Side-chain replacements in a nanobody modelled against a YlxR domain-containing protein

The target was a small YlxR domain-containing protein, or possibly one domain of it. Its sequence was: MRTCVGCRAKAAKTELLRVVAVEGAVVPDLRGRSPGRGAHLHVDPGCLALAEKRRAFPRALRVDGPLETTAVRALLESS

The site was largely hydrophobic. On the target it took in V22, V27 and P28 in strands, L30 and V43 in loops, and helical A71, A74 and L75, along with polar residues such as T14, E15, R31, E77 and S79. The binder was a 120-residue nanobody, numbered sequentially rather than by an antibody scheme, which began as: QVQLQESGGGLVQPGGSLRLSCTASESIDDIFYMGWYRQISGKERELVARIMINIDRIDYSDSVKGRFTITRDNTKNTVYLQMNSLKRGDTAVYYCNAKLLENYEPSEIWGQGTQVTVSS

Modelled complex:
């Protein structure tokens, strides 16, 4: 079980997207193999918006300062 | 460059069935989802079904739930769309689609489309 960093609900790890911090940005870790601290997020634009509003990613990923979320946002958007 | 190869479209009577296939030309480890969109003549392209590759989730449009089933062959980079109980309103060009990451950037790739025609 893992907690979604956006909505704070618990879910199976297989339901959540893992993300990591890389050079000032939150990036998706689709294979779950990126080293370092990760956070978990529902594949849902609403959960991303909550995490951004709460500034949850720097806290969850234990990095200083704000992180860009544009890669995750683009991944979650339908084209 | 990765390409999507579709097959299985054609002409079928109402109530009939078709099975679409879509194969990626290369093994891609960073695929977010694969799936199908369709474009009904005169309308915008719409989601039909998609399967998430690394999480346990399948999305269907409401118009196809219970009639269409998407499945994935993990060993062949292939997804299938089983289309049952077809209706004239399902007539469309069906496009295979994948969303993936390249160098930390999301991108989408699209097949050329396959025509499905439901007519008596």
């Amino acid at each position: 079980m893992r907690t979604c960093v956006g909505c704070r609900a618990k879910a199976a790890k297989t339901e959540l997207l893992r993300v990591v911090a890389v050079e000032g940005a939150v990036v998706p870790d689709l294979r779950g193999r990126s080293p370092g601290r990760g956070a978990h997020l529902h594949v849902d634009p609403g959960c991303l918006a909550l995490a951004e509003k709460r500034r949850a990613f720097p806290r969850a990923l234990r990095v200083d300062g704000p992180l860009e979320t544009t890669a995750v946002r683009a991944l979650l958007e339908s084209s | 460059q990765v390409q999507l190869q579709e097959s299985g479209g054609g002409l079928v009577q109402p109530g009939g069935s078709l099975r679409l296939s879509c194969t990626a030309s290369e093994s891609i480890d960073d695929i977010f989802y694969m799936g199908w969109y369709r474009q009904i003549s005169g309308k915008e392209r719409e989601l039909v079904a998609r399967i998430m590759i690394n999480i346990d989730r399948i999305d269907y449009s409401d118009s196809v739930k219970g009639r269409f089933t998407i499945t994935r062959d993990n060993t062949k980079n292939t997804v299938y769309l089983q289309m049952n109980s077809l209706k004239r309103g399902d007539t469309a060009v069906y496009y295979c689609n994948a969303k993936l990451l390249e160098n930390y950037e999301p991108s989408e790739i699209w097949g050329q489309g396959t025509q499905v025609t439901v007519s008596s």

Every structure and effect described here was predicted, and none rests on a binding measurement. Each step was compared with the parent, meaning the best design up to that point, and all replacements were made in the binder.

1. Replacing D to Y at position 30, F to Y at 32, R to M at 57 and E to Y at 108 gave a large predicted loss. In the parent, F32 of CDR1 lay against target L30, V43, L75 and L76, while R57 of CDR2 hydrogen-bonded to the target backbone at V43. The variant could not be placed reliably. A hydroxyl among those nonpolar residues may have been costly, but no single cause could be identified.

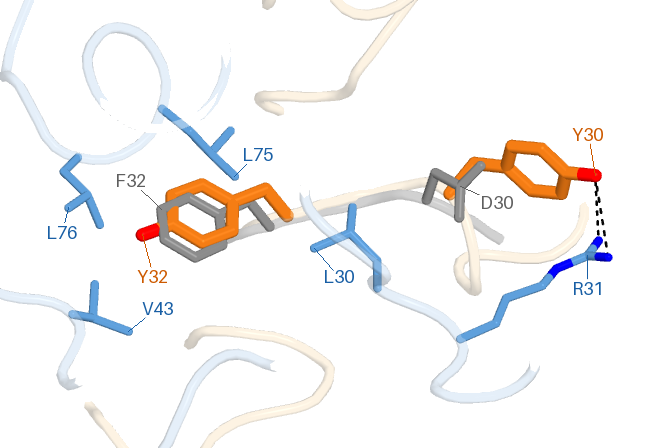
F to Y at 32 and D to Y at 30 near target L30, R31, V43 and L75, with old side chains gray, new ones orange and target residues blue. Only one of the repeated predictions is pictured each time, with dashes for its possible hydrogen bonds; a bond that most other predictions lack is treated as absent in the text.

2. A predicted gain followed from N to H at position 54, I to L at 55 and E to L at 108. In CDR2, H54 stayed against target L30 without the asparagine's hydrogen bond to its backbone, and L55 kept target T14 while trading E15 and V43 for L16. In CDR3, L108 still touched target S79 but no longer hydrogen-bonded to it. Those polar bonds thus appeared dispensable, and all three replacements were carried forward.

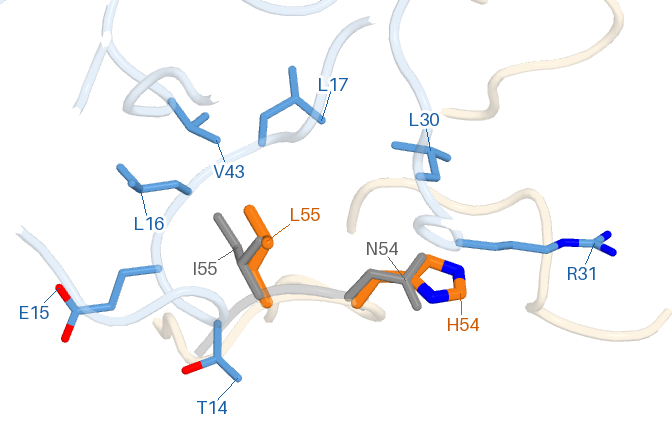
I to L at 55 and N to H at 54 beside target T14, L16, L30 and V43.

3. Together, M to L at position 52, L to F at 101, E to R at 102 and P to A at 106 produced a predicted gain. L52 of CDR2 settled against target V43, which methionine had only grazed. In CDR3, F101 kept target P28 and L75 and exchanged L30 for V27 and A71. A106 covered target A74 and L75 as proline had, and position 102 stayed clear of the target. Fuller hydrophobic packing was a plausible cause, and this variant became the parent.

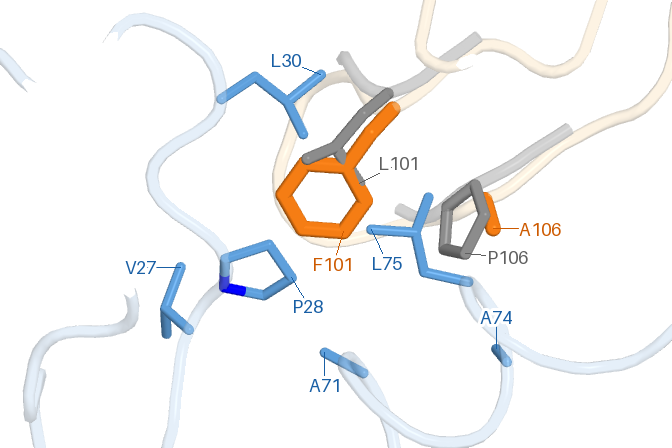
L to F at 101 and P to A at 106 with target V27, P28, A71, A74 and L75.

4. The combination of D to S at position 30, D to L at 56 and Y to F at 104 brought a predicted loss. F104 in CDR3 added target V22 to the tyrosine's contact with V27, and position 30 remained marginal. However, L56 in CDR2 lost both the packing and the backbone-to-backbone hydrogen bond that aspartate had made with target T14. Since that bond needs no particular side chain, the loop had probably shifted.

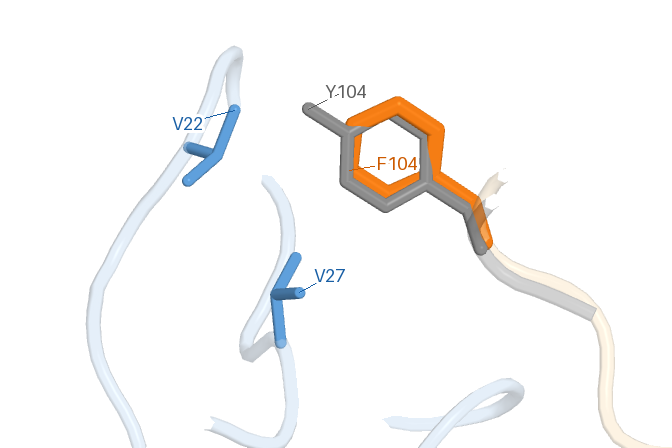
Y to F at 104 beside target V22 and V27.

5. With I to G at position 31, K to R at 99 and F to Y at 101, the result was a predicted loss. K99 of CDR3 had hydrogen-bonded to the target backbone at A74, L75 and E77, as suits an ammonium group near the carbonyls at a helix end. Arginine missed the bond to L75. Y101 lost target V27, although Y104 gained V22, and glycine at the peripheral position 31 may have loosened CDR1.

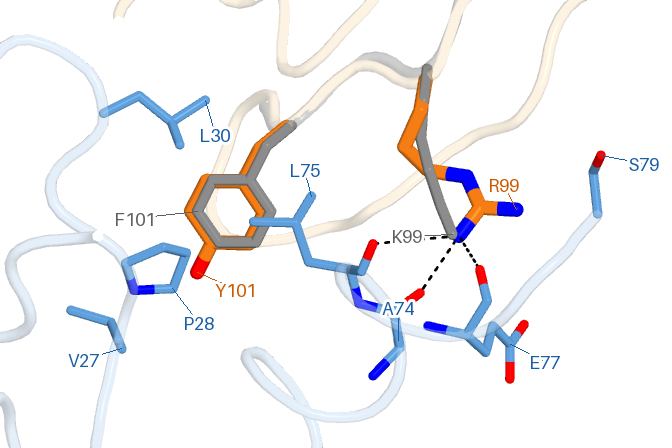
F to Y at 101 and K to R at 99 with target V27, P28, A74, L75 and E77.

6. On its own, Y to S at position 104 caused a predicted loss. The tyrosine ring had rested on target V27, whereas serine only brushed target A71. This position evidently needed a side chain long enough to reach the hydrophobic strand.

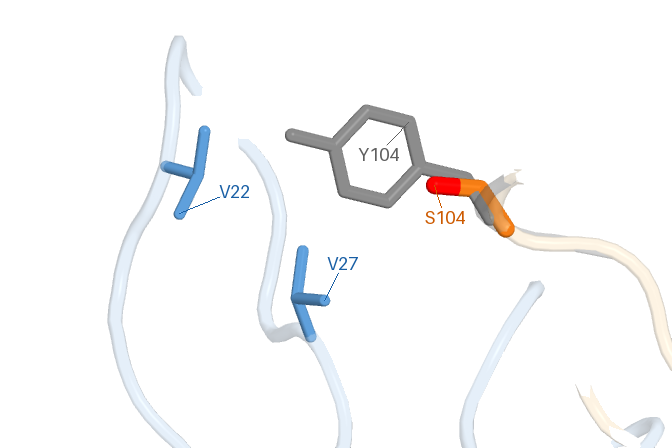
Y to S at 104 near target V22 and V27.

7. The single replacement L to V at position 55 left the prediction essentially unchanged. Valine lay against target E15 and V43 instead of T14 and L16, suggesting that the two patches served about equally well. The parent was retained.

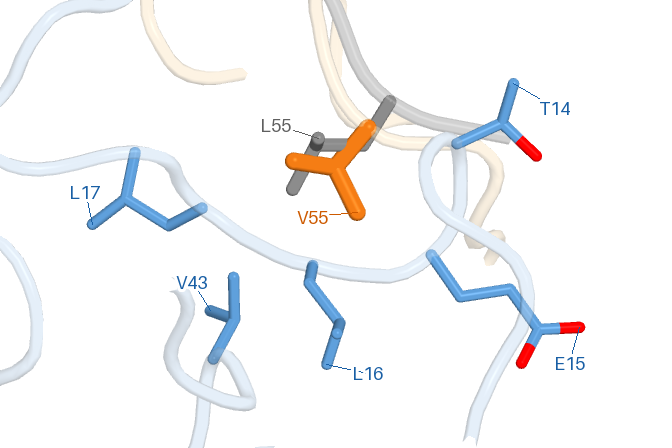
L to V at 55 among target T14, E15, L16 and V43.

8. Y to V at position 33, L to Y at 52, L to W at 55 and Y to S at 104 amounted to a large predicted loss. W55 spread across target T14, E15, L16, L17, L30 and V43 and hydrogen-bonded to the L16 backbone. Y52 stayed on target V43, binder D30 gained a salt bridge to target R31, and V33 lost only a glancing contact. S104 again gave up the packing on target V27, a known cost, but the contacts did not explain the full decline.

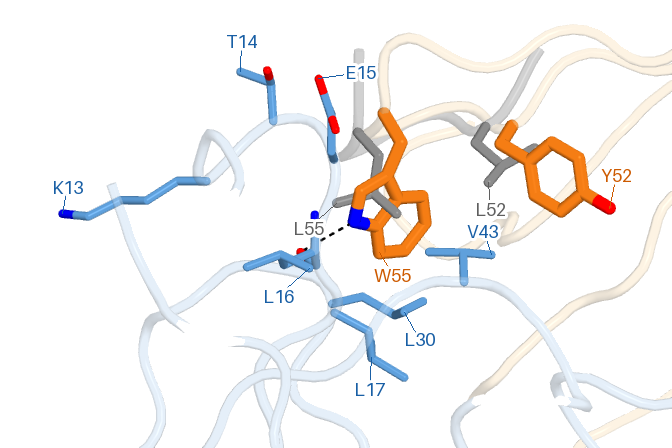
L to W at 55 and L to Y at 52 with target T14 to L17, L30 and V43.

9. A predicted loss came from L to N at position 52, F to Y at 101 and Y to R at 104. The polar N52 no longer reached target V43, and Y101 exchanged target V27 and A71 for L30. R104 did lie along target V22 and V27, but brought a charge to a nonpolar surface. Any of these could have contributed.

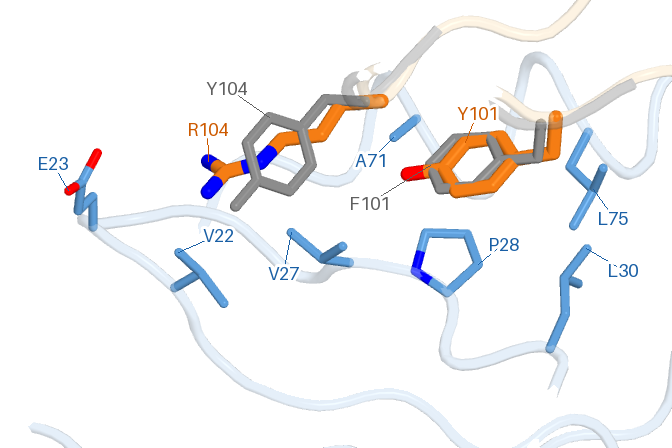
F to Y at 101 and Y to R at 104 with target V22, V27, P28 and L75.

10. Returning L to I at position 55 made no appreciable predicted difference, and leucine stayed. Isoleucine met target E15, L16 and L17 rather than T14 and L16. This tolerance implied that the gain in step 2 owed more to position 54 or 108.

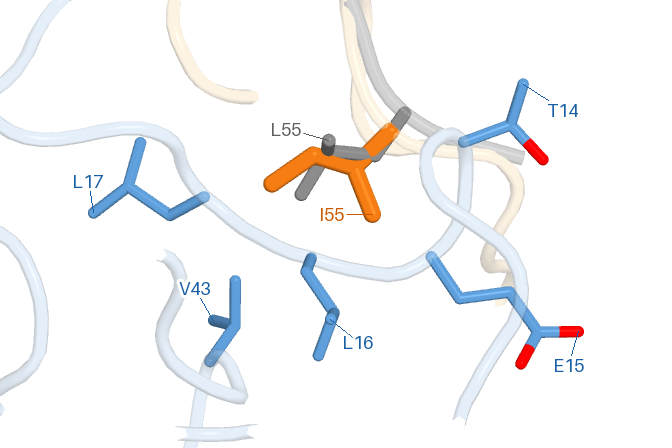
L to I at 55 beside target T14, E15, L16 and L17.

11. The replacements D to E at position 29, H to N at 54, D to P at 56 and L to Y at 100 led to a large predicted loss. Binder E29 and D30 formed salt bridges with target R31, and N54 recovered the bond to the target L30 backbone but lost histidine's packing on L30 and R31. Proline, which has no amide hydrogen and restricts the backbone, lost the bond to target T14. Y100 made no steady contact, yet its neighbour F101 left target L75. The new polar contacts apparently could not compensate.

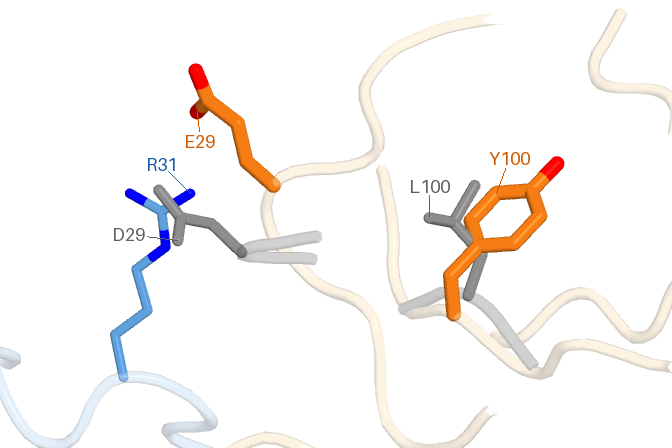
D to E at 29 and L to Y at 100, shown with target R31.

12. D to Q at position 56, F to Y at 101 and A to I at 106 were neutral overall in the prediction, so the parent stood. Q56 preserved the backbone pairing with target T14 and added a further hydrogen bond to it. I106 extended from target A74 and L75 to A71, while Y101 withdrew to target P28 and L30. Improvements at 56 or 106 may have offset poorer packing at 101.

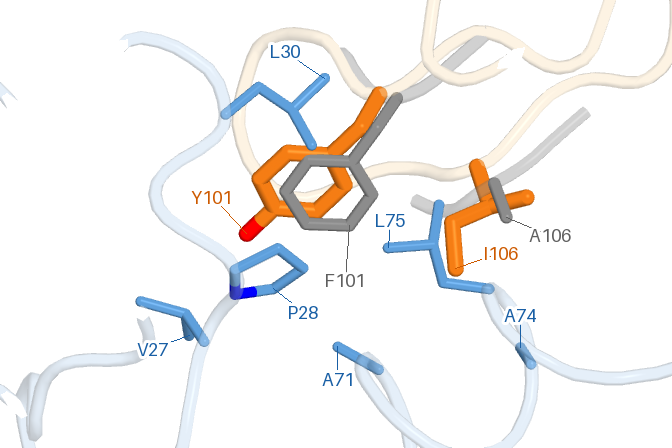
F to Y at 101 and A to I at 106 with target P28, L30, A71, A74 and L75.

13. Introducing Y to R at position 33, L to Y at 55 and D to K at 56 resulted in a large predicted loss. R33 of CDR1 reached the target backbone at E77 and S78, and Y55 moved onto target E15, L17 and V43. Neither Y55 nor K56 held target T14, so detachment from this residue again accompanied a decline.

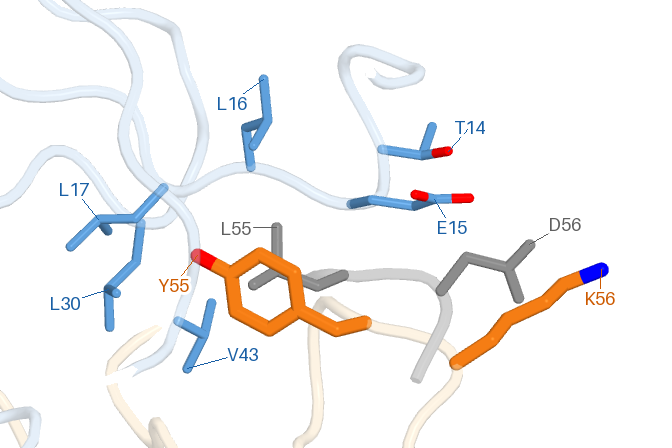
L to Y at 55 and D to K at 56 near target T14, E15, L17 and V43.

14. For F to W at position 32, H to F at 54, K to I at 99 and L to Y at 108, the outcome was a large predicted loss. No dependable binding arrangement emerged, so new contacts could not be assessed. An isoleucine side chain cannot supply the lysine's hydrogen bonds to target A74, L75 and E77, which made position 99 a reasonable suspect.

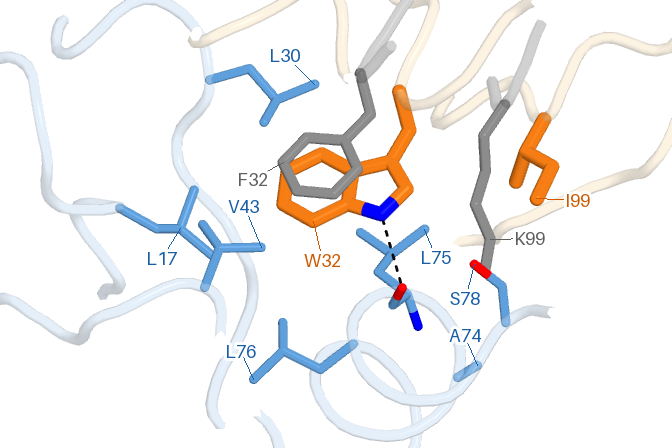
F to W at 32 and K to I at 99 with target L30, V43, A74 and L75.

15. I to F at position 31, F to W at 32 and L to F at 52 yielded no clear predicted change and were not adopted. W32 kept target L30, V43 and L75, added L17 and hydrogen-bonded to the L75 backbone, so tryptophan alone was unlikely to explain step 14. F52 remained on target V43 and F31 stayed peripheral. Elsewhere, F101 gained target L30 while L55 lost T14 and L16.

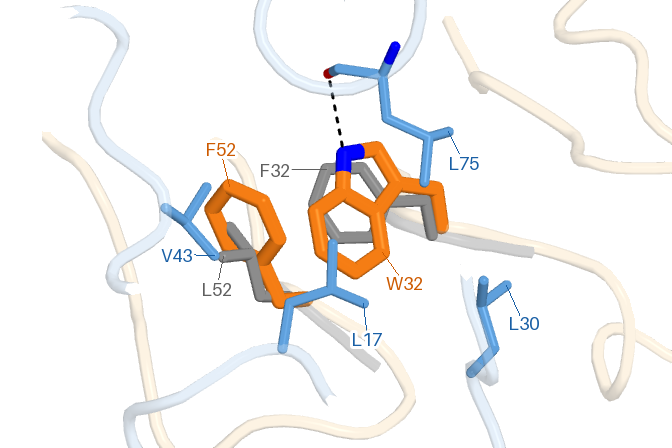
F to W at 32 and L to F at 52 with target L17, L30, V43 and L75.

16. A large predicted loss accompanied F to Y at position 32, D to G at 56 and R to G at 57. Y32 retained target L75 but left L30 and V43. The glycines lost the hydrogen bonds to the target backbone at T14 and V43, and L52 also came away from V43. A more flexible CDR2 and a poorly accommodated hydroxyl were both possible causes.

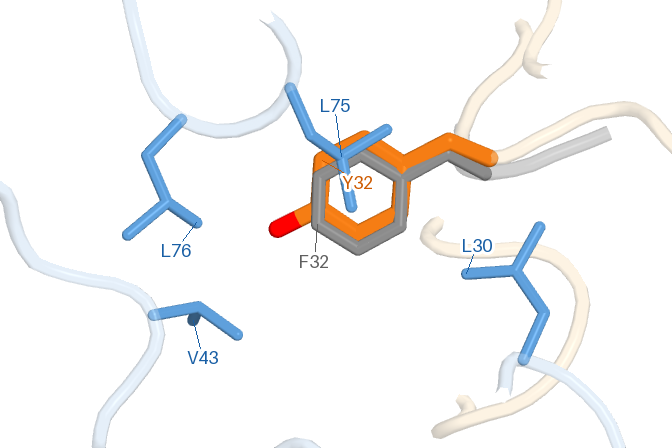
F to Y at 32 among target L30, V43, L75 and L76.

17. Tested alone, D to W at position 30 gave a predicted loss. Both side chains scarcely touched target L30, so the contacts offered no explanation. Removing a negative charge near target R31, to which D30 had bridged in some variants, may have mattered.

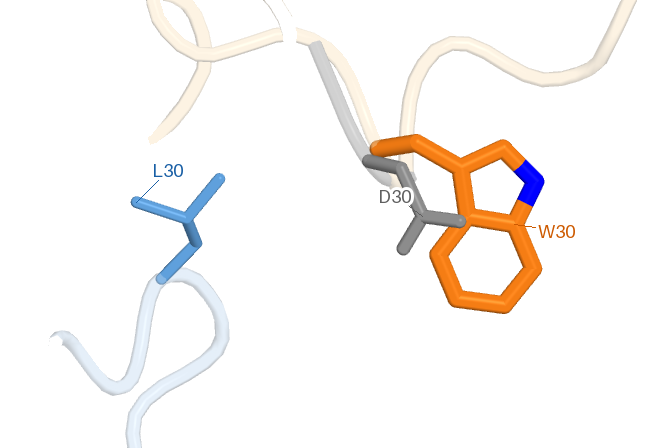
D to W at 30 beside target L30.

18. R to W at position 57, K to I at 99 and A to F at 106 incurred a large predicted loss, with no trustworthy model of the complex. The parent's R57 and K99 had both bonded to the target backbone, and F106 may have crowded target A74 and L75. The recurrence of I99 strengthened the suspicion from step 14 without proving it.

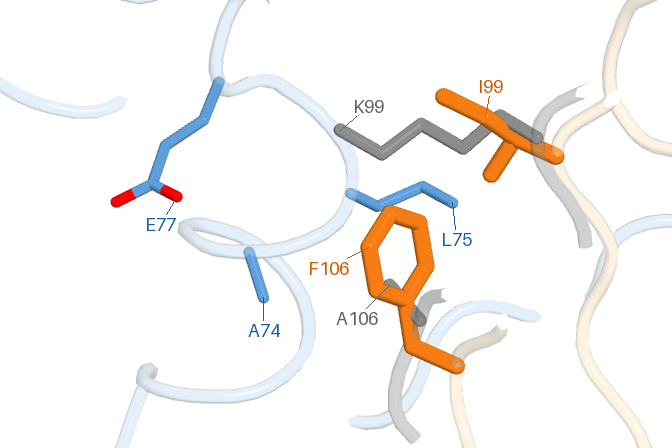
K to I at 99 and A to F at 106, laid onto the parent's pose, with target A74, L75 and E77.

19. By itself, L to F at position 52 delivered a predicted gain and was kept. Phenylalanine sat against target V43 as leucine had, presumably covering it more fully, while F101 gained target L30 and L55 lost L16. This suggested that F31, W32 or both had masked the benefit in step 15.

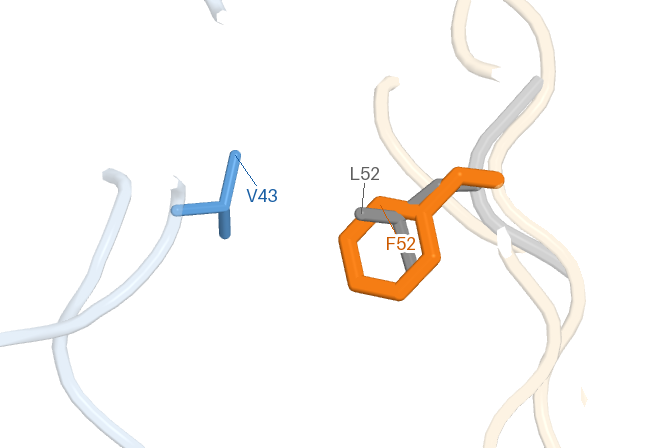
L to F at 52 against target V43.

The design from step 19 was the best overall, with a confidently modelled interface and a large predicted gain over the start. It carried F52, H54, L55, F101, R102, A106 and L108: QVQLQESGGGLVQPGGSLRLSCTASESIDDIFYMGWYRQISGKERELVARIFIHLDRIDYSDSVKGRFTITRDNTKNTVYLQMNSLKRGDTAVYYCNAKLFRNYEASLIWGQGTQVTVSS

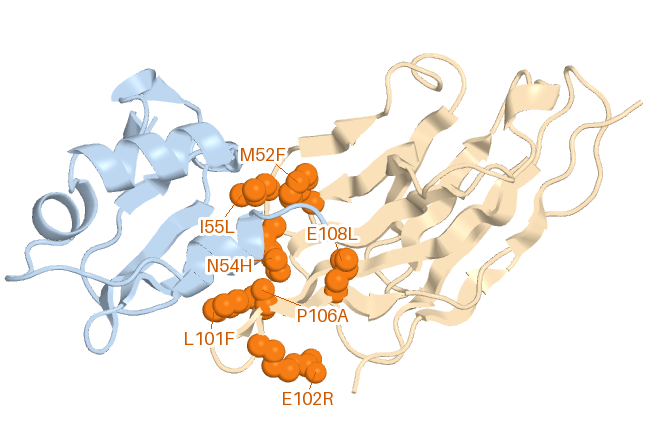
The whole final complex, with the target pale blue, the binder pale orange and side chains that differ from the start as orange spheres.

The predictions favored aromatic cover of the target's hydrophobic surface: binder F32 on L30, V43 and L75, F52 on V43, F101 on V27, P28, L30, A71 and L75, and Y104 on V27. Around this core, the preferred design held the target backbone through K99, D56 and R57, and placed D29, D30 and H54 by target R31. Position 55 accepted leucine, isoleucine or valine, and alanine sufficed at 106.

The clearest replacements to avoid were serine at 104 and tryptophan at 30, each a predicted loss alone. Evidence from combined replacements also argued against tyrosine at 32, bulky aromatics at 55, giving up K99 or R57, and any residue at 56 that broke the pairing with target T14. Additional contacts were not enough for a predicted gain when these anchors were disturbed.